The target is the UPF0301 protein EYN71_12225 from Bacteroidota.

Target sequence: MAPNNLKPKKGRLLISKPYLHDPYFKRSVVLLTEHNKEGSVGFILNKQVDLNIGEAIEEFPEFESKLFLGGPVEKDSLYYIHTMGDTISDSVQIAKGIYWGGNFEVLKVLIENKKIKQSELKFFMGYSGWSSDQLAHELKNDSWIVADINKTDIINDLPENLWANLLRGMGKDYAVLANFPEHPSLN

Starting minibinder: MTVEEYAALADRISRRLDALEELIEILERSDGGDSEYGRAVRREYERLRRIYKRVFIAYREAADQ

Structure prediction before any mutation:
């Protein structure tokens, strides 16, 4: 098996190894929104919560969008990624065409006027955080694969398929990881 | 052991790990995690995580054949 040589950075993905057994991070794909000397921050892309945004936020415009568990930190706080950085002020760019946050009132106006589609936006409760050297330690322990987004539709891909599809798209050495057993009898 | 046998073993260990994770969560909510029982549960959880990683390595080696 060839080792992955990419370093973590803002806009890259962390793909958990199949043997990473953790209540939040098993079979997870994390989008890093920050990576520096003080630590790292990201959102788990593929852990859907059975709750729509309108159920979580009072007086939210009509919009069918499931929430995702972005991570264990501040699980009561709402975060979002989107493709509307030129329109939603104060958005922070994390990769080409991908932003997080920004003016929430502008977001609601875009939704009310049907100027943003479900395919352009993803909501999270909470986020994932790593202290200073914590992520480097986990990488040294072979817990994660670092990958570029490339052509992956991280907003629209079905959450249940994202982890395996990313691995299969990275070549035979990584595709074998996607075949590592999960809980087929409990699915 | 065959690839299929390693897969079955990994599945069994993973189900046990899930059960221990649930138990640890319950104990931490009640502050029982610091008890002798809670510490024993944590030790077993970490032991099985190490075994799970070894089974993955064996599965990968068998699948590479």
């Amino acid at each position: 098996m060839a080792p992955n040589n990419l370093k973590p950075k803002k806009g890259r993905l962390l793909i958990s190894k199949p043997y990473l057994h953790d209540p939040y991070f098993k079979r997870s794909v994390v989008l890093l929104t920050e990576h520096n000397k003080e630590g790292s921050v990201g959102f788990i892309l593929n852990k859907q919560v059975d709750l729509n945004i309108g159920e979580a936020i009072e007086e939210f415009p009509e919009f069918e969008s499931k929430l995702f568990l972005g991570g264990p930190v501040e699980k009561d706080s709402l975060y979002y990624i989107h493709t509307m950085g030129d329109t939603i002020s104060d958005s922070v760019q994390i990769a080409k065409g991908i932003y997080w946050g920004g003016n929430f009132e502008v977001l609601k106006v875009l939704i009310e006027n049907k100027k943003i589609k479900q395919s352009e936006l993803k909501f999270f409760m909470g986020y994932s955080g790593w202290s200073s050297d914590q992520l480097a330690h986990e990488l040294k322990n072979d817990s994660w694969i670092v990958a570029d987004i490339n052509k992956t539709d991280i907003i629209n891909d079905l959450p249940e398929n994202l982890w395996a599809n990313l691995l299969r798209g990275m070549g035979k050495d990584y595709a074998v990881l996607a075949n590592f057993p999960e809980h087929p009898s409990l699915n | 052991m065959t690839v299929e046998e390693y897969a079955a073993l990994a599945d069994r260990i993973s189900r046990r790990l899930d059960a221990l994770e649930e138990l640890i969560e319950i104990l931490e909510r009640s502050d029982g995690g610091d008890s002798e029982y809670g510490r024993a549960v944590r030790r077993e959880y970490e032991r099985l995580r190490r075994i799970y990683k070894r089974v993955f390595i064996a599965y990968r080696e068998a699948a590479d054949q």

Every structure here, and every verdict on whether a change helps, hurts or preserves binding, is computed rather than measured.

The first variant changes Asp64 to Arg at the end of the binder's second helix, and is predicted to bind more tightly than the starting design. Neither side chain has a steady contact with the target, so the contacts don't explain the gain. This becomes the reference, the best design so far and the base for further substitutions.

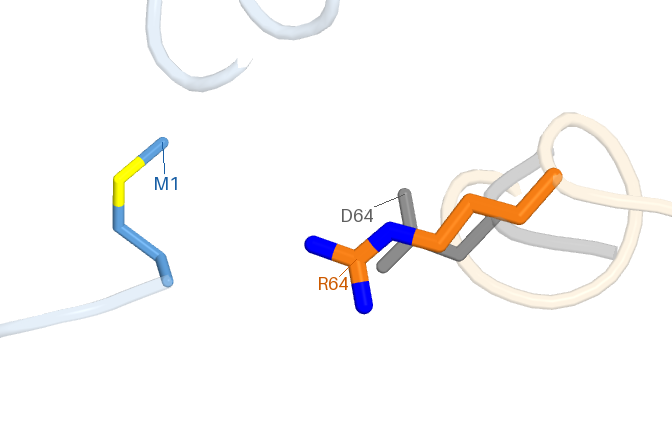
Asp64 to Arg near target Met1, with the old side chain in gray, the new one in orange and the target in blue. The close-ups each come from a single predicted structure, whose polar contacts are dashed; some don't hold up in repeat predictions, and the text doesn't count them.

With Arg15 to Gly in helix 1 and Tyr59 to Trp in helix 2, predicted affinity moves upward. Gly15 largely gives up arginine's packing against target His183, which now hydrogen-bonds to binder Asp11. Tyr59 bonded to the target's Asn179 backbone and lay against Phe180 and Pro181; the broader tryptophan covers Val176, Asn179 and Phe180. Either change could be responsible, and both are kept.

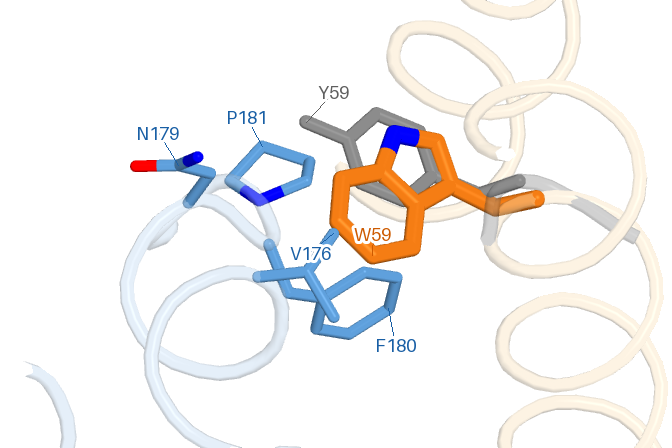
Tyr59 to Trp beside target Val176, Asn179, Phe180 and Pro181.

Asp11 to Met and Leu27 to Phe in helix 1, with Tyr37 to Glu in helix 2, leave predicted binding potency about the same. Met11 trades hydrogen bonds to target His183 for packing against Pro181, perhaps an even exchange, while the other two positions make no lasting contact. The reference stays.

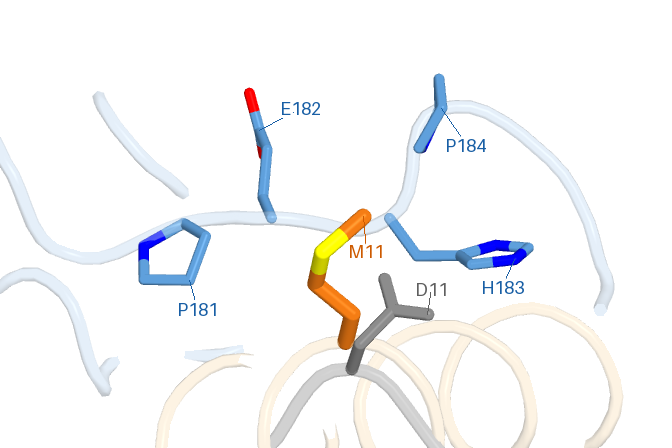
Asp11 to Met with target Pro181, Glu182, His183 and Pro184.

Leu17 to Asn in helix 1 and Tyr52 to Trp in helix 2 are expected to make a far looser binder. Both original residues rest against target His21, and the tyrosine also meets Tyr19 and Phe180. The variant cannot be placed reliably and is dropped. A polar amide, a bulkier ring or both may spoil the fit around the histidine.

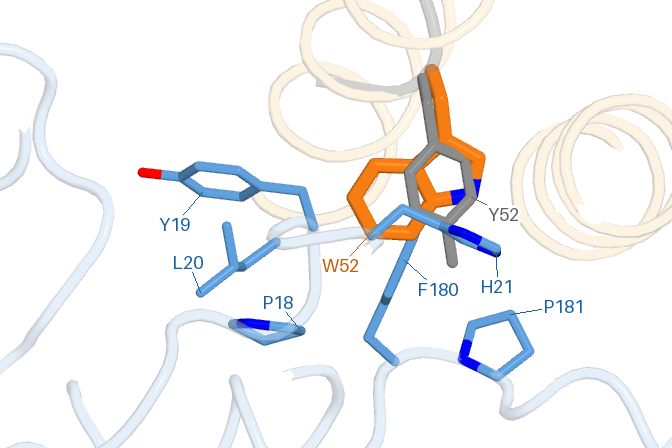
Tyr52 to Trp, overlaid on the reference pose, with target Tyr19, His21 and Phe180.

Set Glu21 to Val, in helix 1, against the reference, and the predicted advantage goes to the reference, which stays. Valine still touches target Pro23, but cannot reproduce glutamate's hydrogen bond to His21 or salt bridge to Lys26. Binder Asp18 also takes over from Ser14 in bonding to target His21. Packing alone seems insufficient at this polar spot.

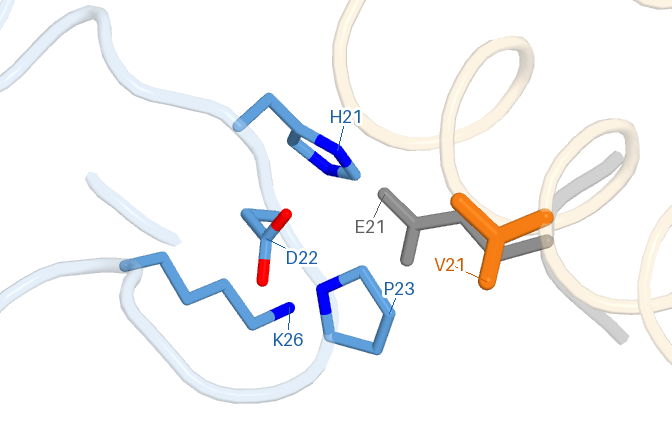
Glu21 to Val facing target His21, Asp22, Pro23 and Lys26.

Relative to the reference, Asp18 to Gly in helix 1 and Phe56 to Tyr in helix 2 make the modelled interaction weaker. Target Lys26 loses its salt bridges to binder positions 18 and 21. Tyr56 retains target Pro18, Tyr19 and Phe180 but loses Leu177, and binder Trp59 shifts from target Val176 to Pro181. Lost charge pairing or a hydroxyl on a greasy patch could each be costly, and neither substitution is kept.

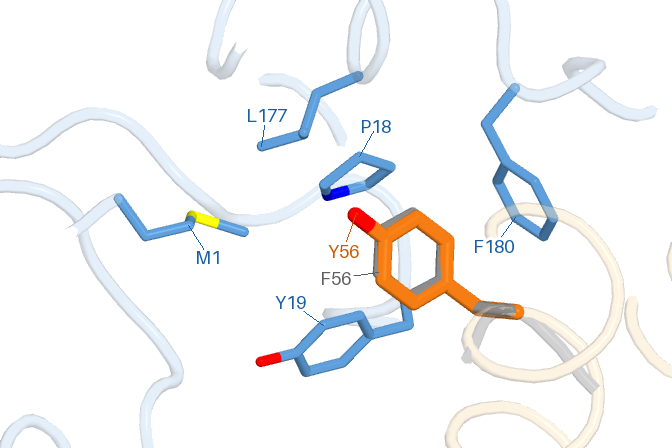
Phe56 to Tyr among target Pro18, Tyr19, Leu177 and Phe180.

With Ala10 to Asn, Asp11 to Phe and Leu17 to Phe, all in helix 1, the binder is predicted to hold the target far more loosely. The original residues meet target Phe180, His183 and His21, respectively. Larger side chains may crowd this face, but no trustworthy arrangement emerges to check that against. The variant is set aside.

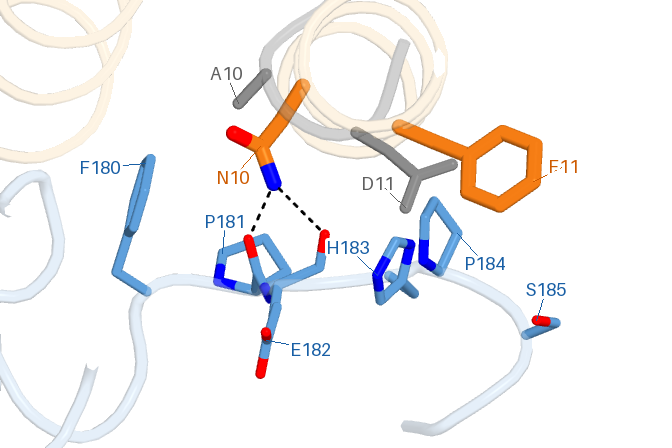
Asp11 to Phe and Ala10 to Asn along the target stretch from Phe180 to Ser185.

Under Asp11 to Met and Ser14 to Asp in helix 1, plus Arg49 to Lys in helix 2, computed affinity rises. Met11 replaces hydrogen bonding with packing along target Pro181, Glu182 and His183. Asp14 keeps serine's bond to target His21 and adds hydrogen bonds to His183 and a salt bridge to Lys26, although the like-charged Glu182 is close. Binder Glu21 loses its own salt bridge, and Lys49 leans on target His21 where arginine bonded to the backbone. Asp14 plausibly helps by linking two target loops, but it is not tested alone. All three carry forward.

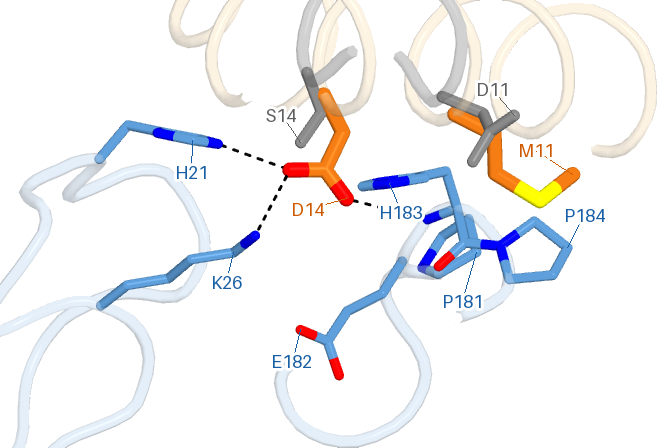
Ser14 to Asp and Asp11 to Met with target His21, Lys26, Pro181, Glu182 and His183.

Met11 to Arg and Asp18 to Tyr, both in helix 1, render the binder less potent in predicted binding. Arg11 keeps methionine's partners and also reaches target Pro184. Tyr18, however, forfeits aspartate's salt bridge to target Lys26 and hydrogen bond to His183, and only grazes the surface. That loss is a plausible cause, though arginine may contribute. The reference is unchanged.

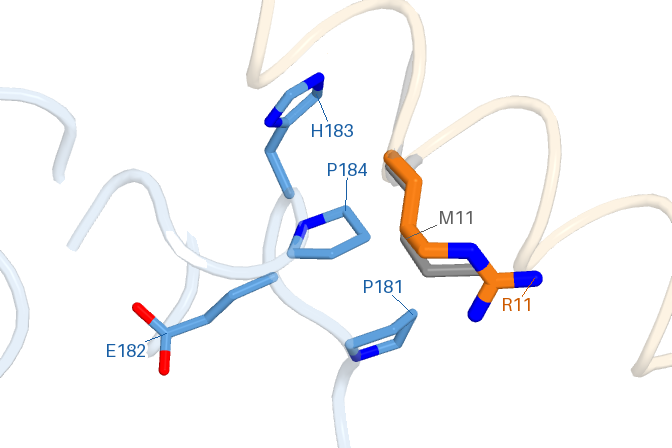
Met11 to Arg beside target Pro181, Glu182, His183 and Pro184.

Gly15 to Ala in helix 1, with Tyr52 to Glu and Phe56 to Leu in helix 2, is expected to give a much looser binder. Gly15 hardly reaches the target, whereas both rings lie against target Tyr19 and Phe180. Removing them, and putting a charge by that hydrophobic surface, may be why no convincing complex forms. None is kept.

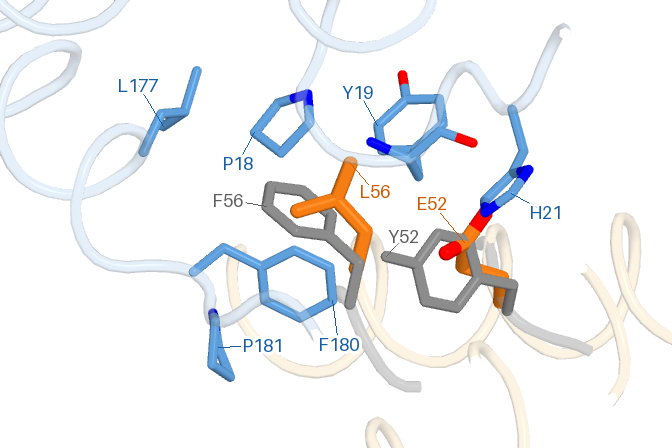
Phe56 to Leu and Tyr52 to Glu, overlaid on the reference pose, with target Pro18, Tyr19, His21, Leu177 and Phe180.

Comparing Glu21 to Lys with the reference gives the reference a large predicted advantage, so it stays. Glutamate bonds to target His21 and touches Pro23, while the lysine variant finds no dependable placement. A positive charge may be unwelcome near target Lys26, on top of the loss of an acid that valine also failed to replace.

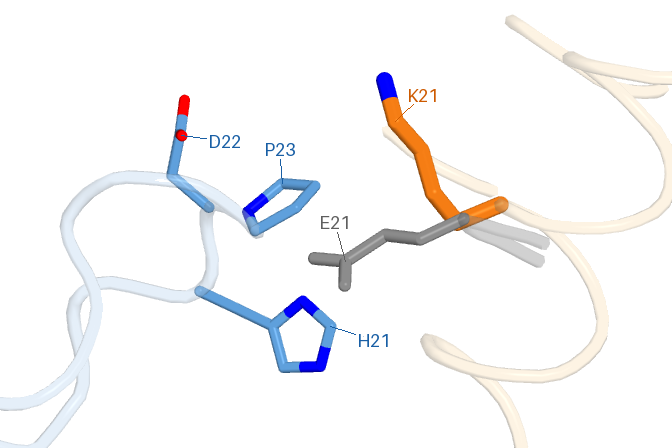
Glu21 to Lys near target His21, Asp22 and Pro23.

Met11 to Arg and Asp14 to Glu make the computed interaction much weaker than the reference's. Arg11 packs as methionine did, but Glu14 loses the salt bridge to target Lys26 and the hydrogen bonds to the His21 and His183 side chains. Binder Tyr52 also comes off target His21. Glutamate may be too long for this spot despite its matching charge, though arginine's share is unresolved. Both are discarded.

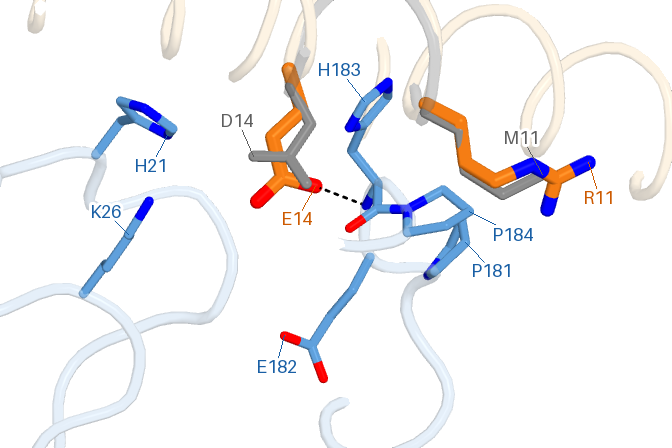
Asp14 to Glu and Met11 to Arg with target His21, Lys26, Glu182 and His183.

With Tyr37 to Glu and Arg60 to Glu in helix 2, the binder is predicted to grip the target more tightly. Position 37 has no steady contact and position 60 only brushes the target before and after, so their own contacts explain little. Elsewhere, binder Asp18 gains a hydrogen bond to target His21, and binder Arg64 settles against target Asp173 and bonds to its backbone. Glu60, a helical turn away, might help orient Arg64. This variant becomes the reference.

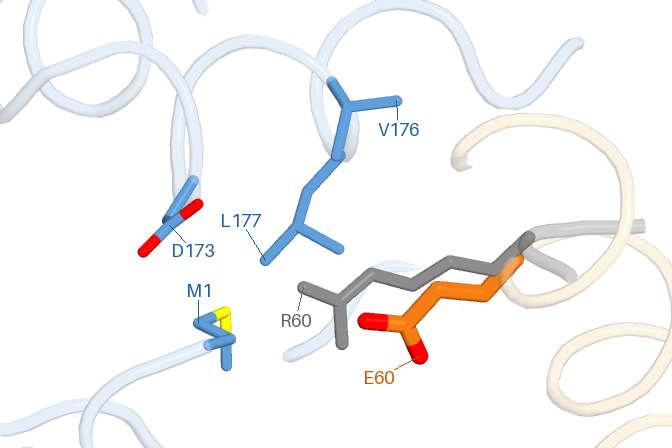
Arg60 to Glu near target Met1, Asp173, Val176 and Leu177.

Under Ala7 to Asn and Glu21 to Val in helix 1, predicted affinity falls steeply. Asn7 loses alanine's packing against target Pro181, and Val21 loses the hydrogen bond to target His21. The binder shifts, and its Asp14 no longer bonds to target His21 or the His183 backbone. Valine already hurt on its own in an earlier background, and asparagine may compound the damage. Neither is kept.

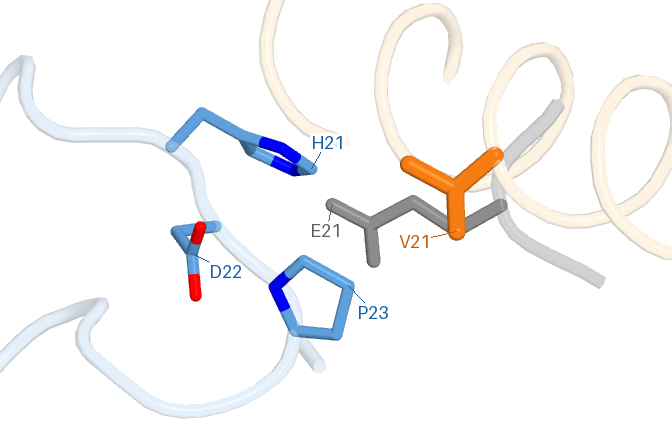
Glu21 to Val beside target His21, Asp22 and Pro23.

Tyr52 to His lowers the binder's predicted potency. The smaller, more polar ring still meets target Tyr19 and Phe180 but no longer reaches His21. Tyrosine seems shaped to span these residues, consistent with the variants carrying tryptophan or glutamate here, and it stays.

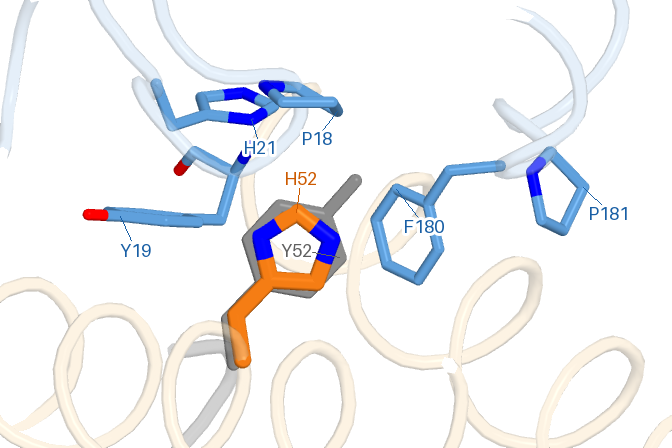
Tyr52 to His among target Tyr19, His21 and Phe180.

Ala10 to Leu and Asp14 to Ala in helix 1 are predicted to make a far looser binder. Leu10 still rests on target Phe180, but Ala14 cannot supply aspartate's polar links to target His21, Lys26 and His183. Binder Glu21 regains its salt bridge, while binder Ala7 leaves target Pro181. The missing carboxylate is a likely cause, though leucine's bulk may matter too. The reference stands.

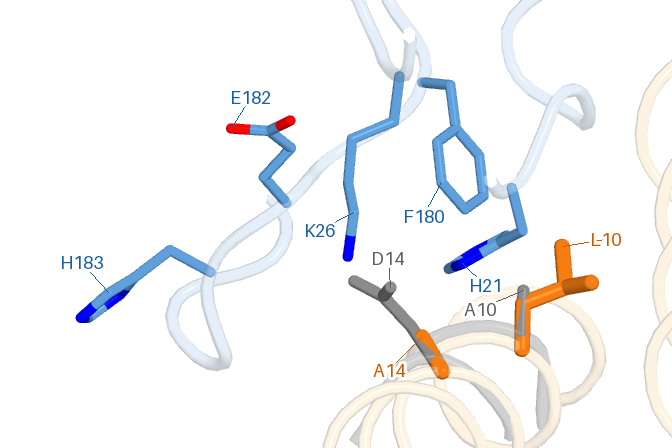
Asp14 to Ala and Ala10 to Leu with target His21, Lys26, Phe180 and His183.

Ile51 to Val, in helix 2, against the reference is roughly a tie in predicted binding. Neither side chain steadily touches the target, so trimming a carbon here presumably matters little. Isoleucine stays.

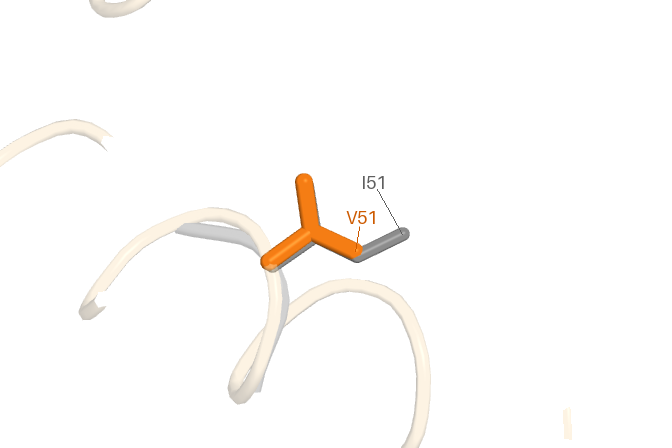
Ile51 to Val, with no target residue close enough to draw.

The best design overall therefore carries Asp11 to Met, Ser14 to Asp, Arg15 to Gly, Tyr37 to Glu, Arg49 to Lys, Tyr59 to Trp, Arg60 to Glu and Asp64 to Arg. It is predicted to bind far better than the start, with a confidently modelled interface.

Final sequence: MTVEEYAALAMRIDGRLDALEELIEILERSDGGDSEEGRAVRREYERLKRIYKRVFIAWEEAARQ

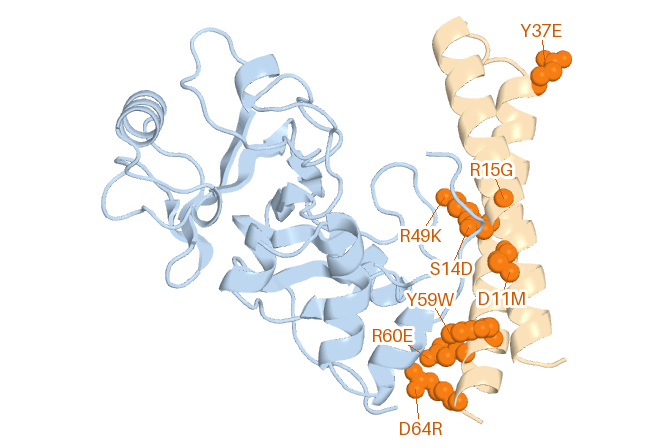
The final complex, with the target in pale blue, the binder in pale orange and the side chains that differ from the start as orange spheres.

For this target, the predictions favor a binder that pairs an acidic stripe with an aromatic patch. On helix 1, Asp14, Asp18 and Glu21 hydrogen-bond to target His21, and the aspartates also pair with target Lys26. On helix 2, Tyr52, Phe56 and Trp59 cover the hydrophobic surface formed by target Pro18, Tyr19, Val176, Leu177 and Phe180. Around these, the favored binder has small residues at 7 and 10, leucine at 17, methionine at 11 along target Pro181 to His183, and arginine at 64 forming a salt bridge with target Asp173.

The clearest things to avoid, each tested alone, are valine or lysine at binder position 21 and histidine at 52. With less certainty, since the substitutions came in groups, the predictions also disfavor removing the acid at 14 or 18, lengthening it at 14, placing arginine at 11, enlarging Ala7 or Ala10, and replacing Leu17 or Phe56.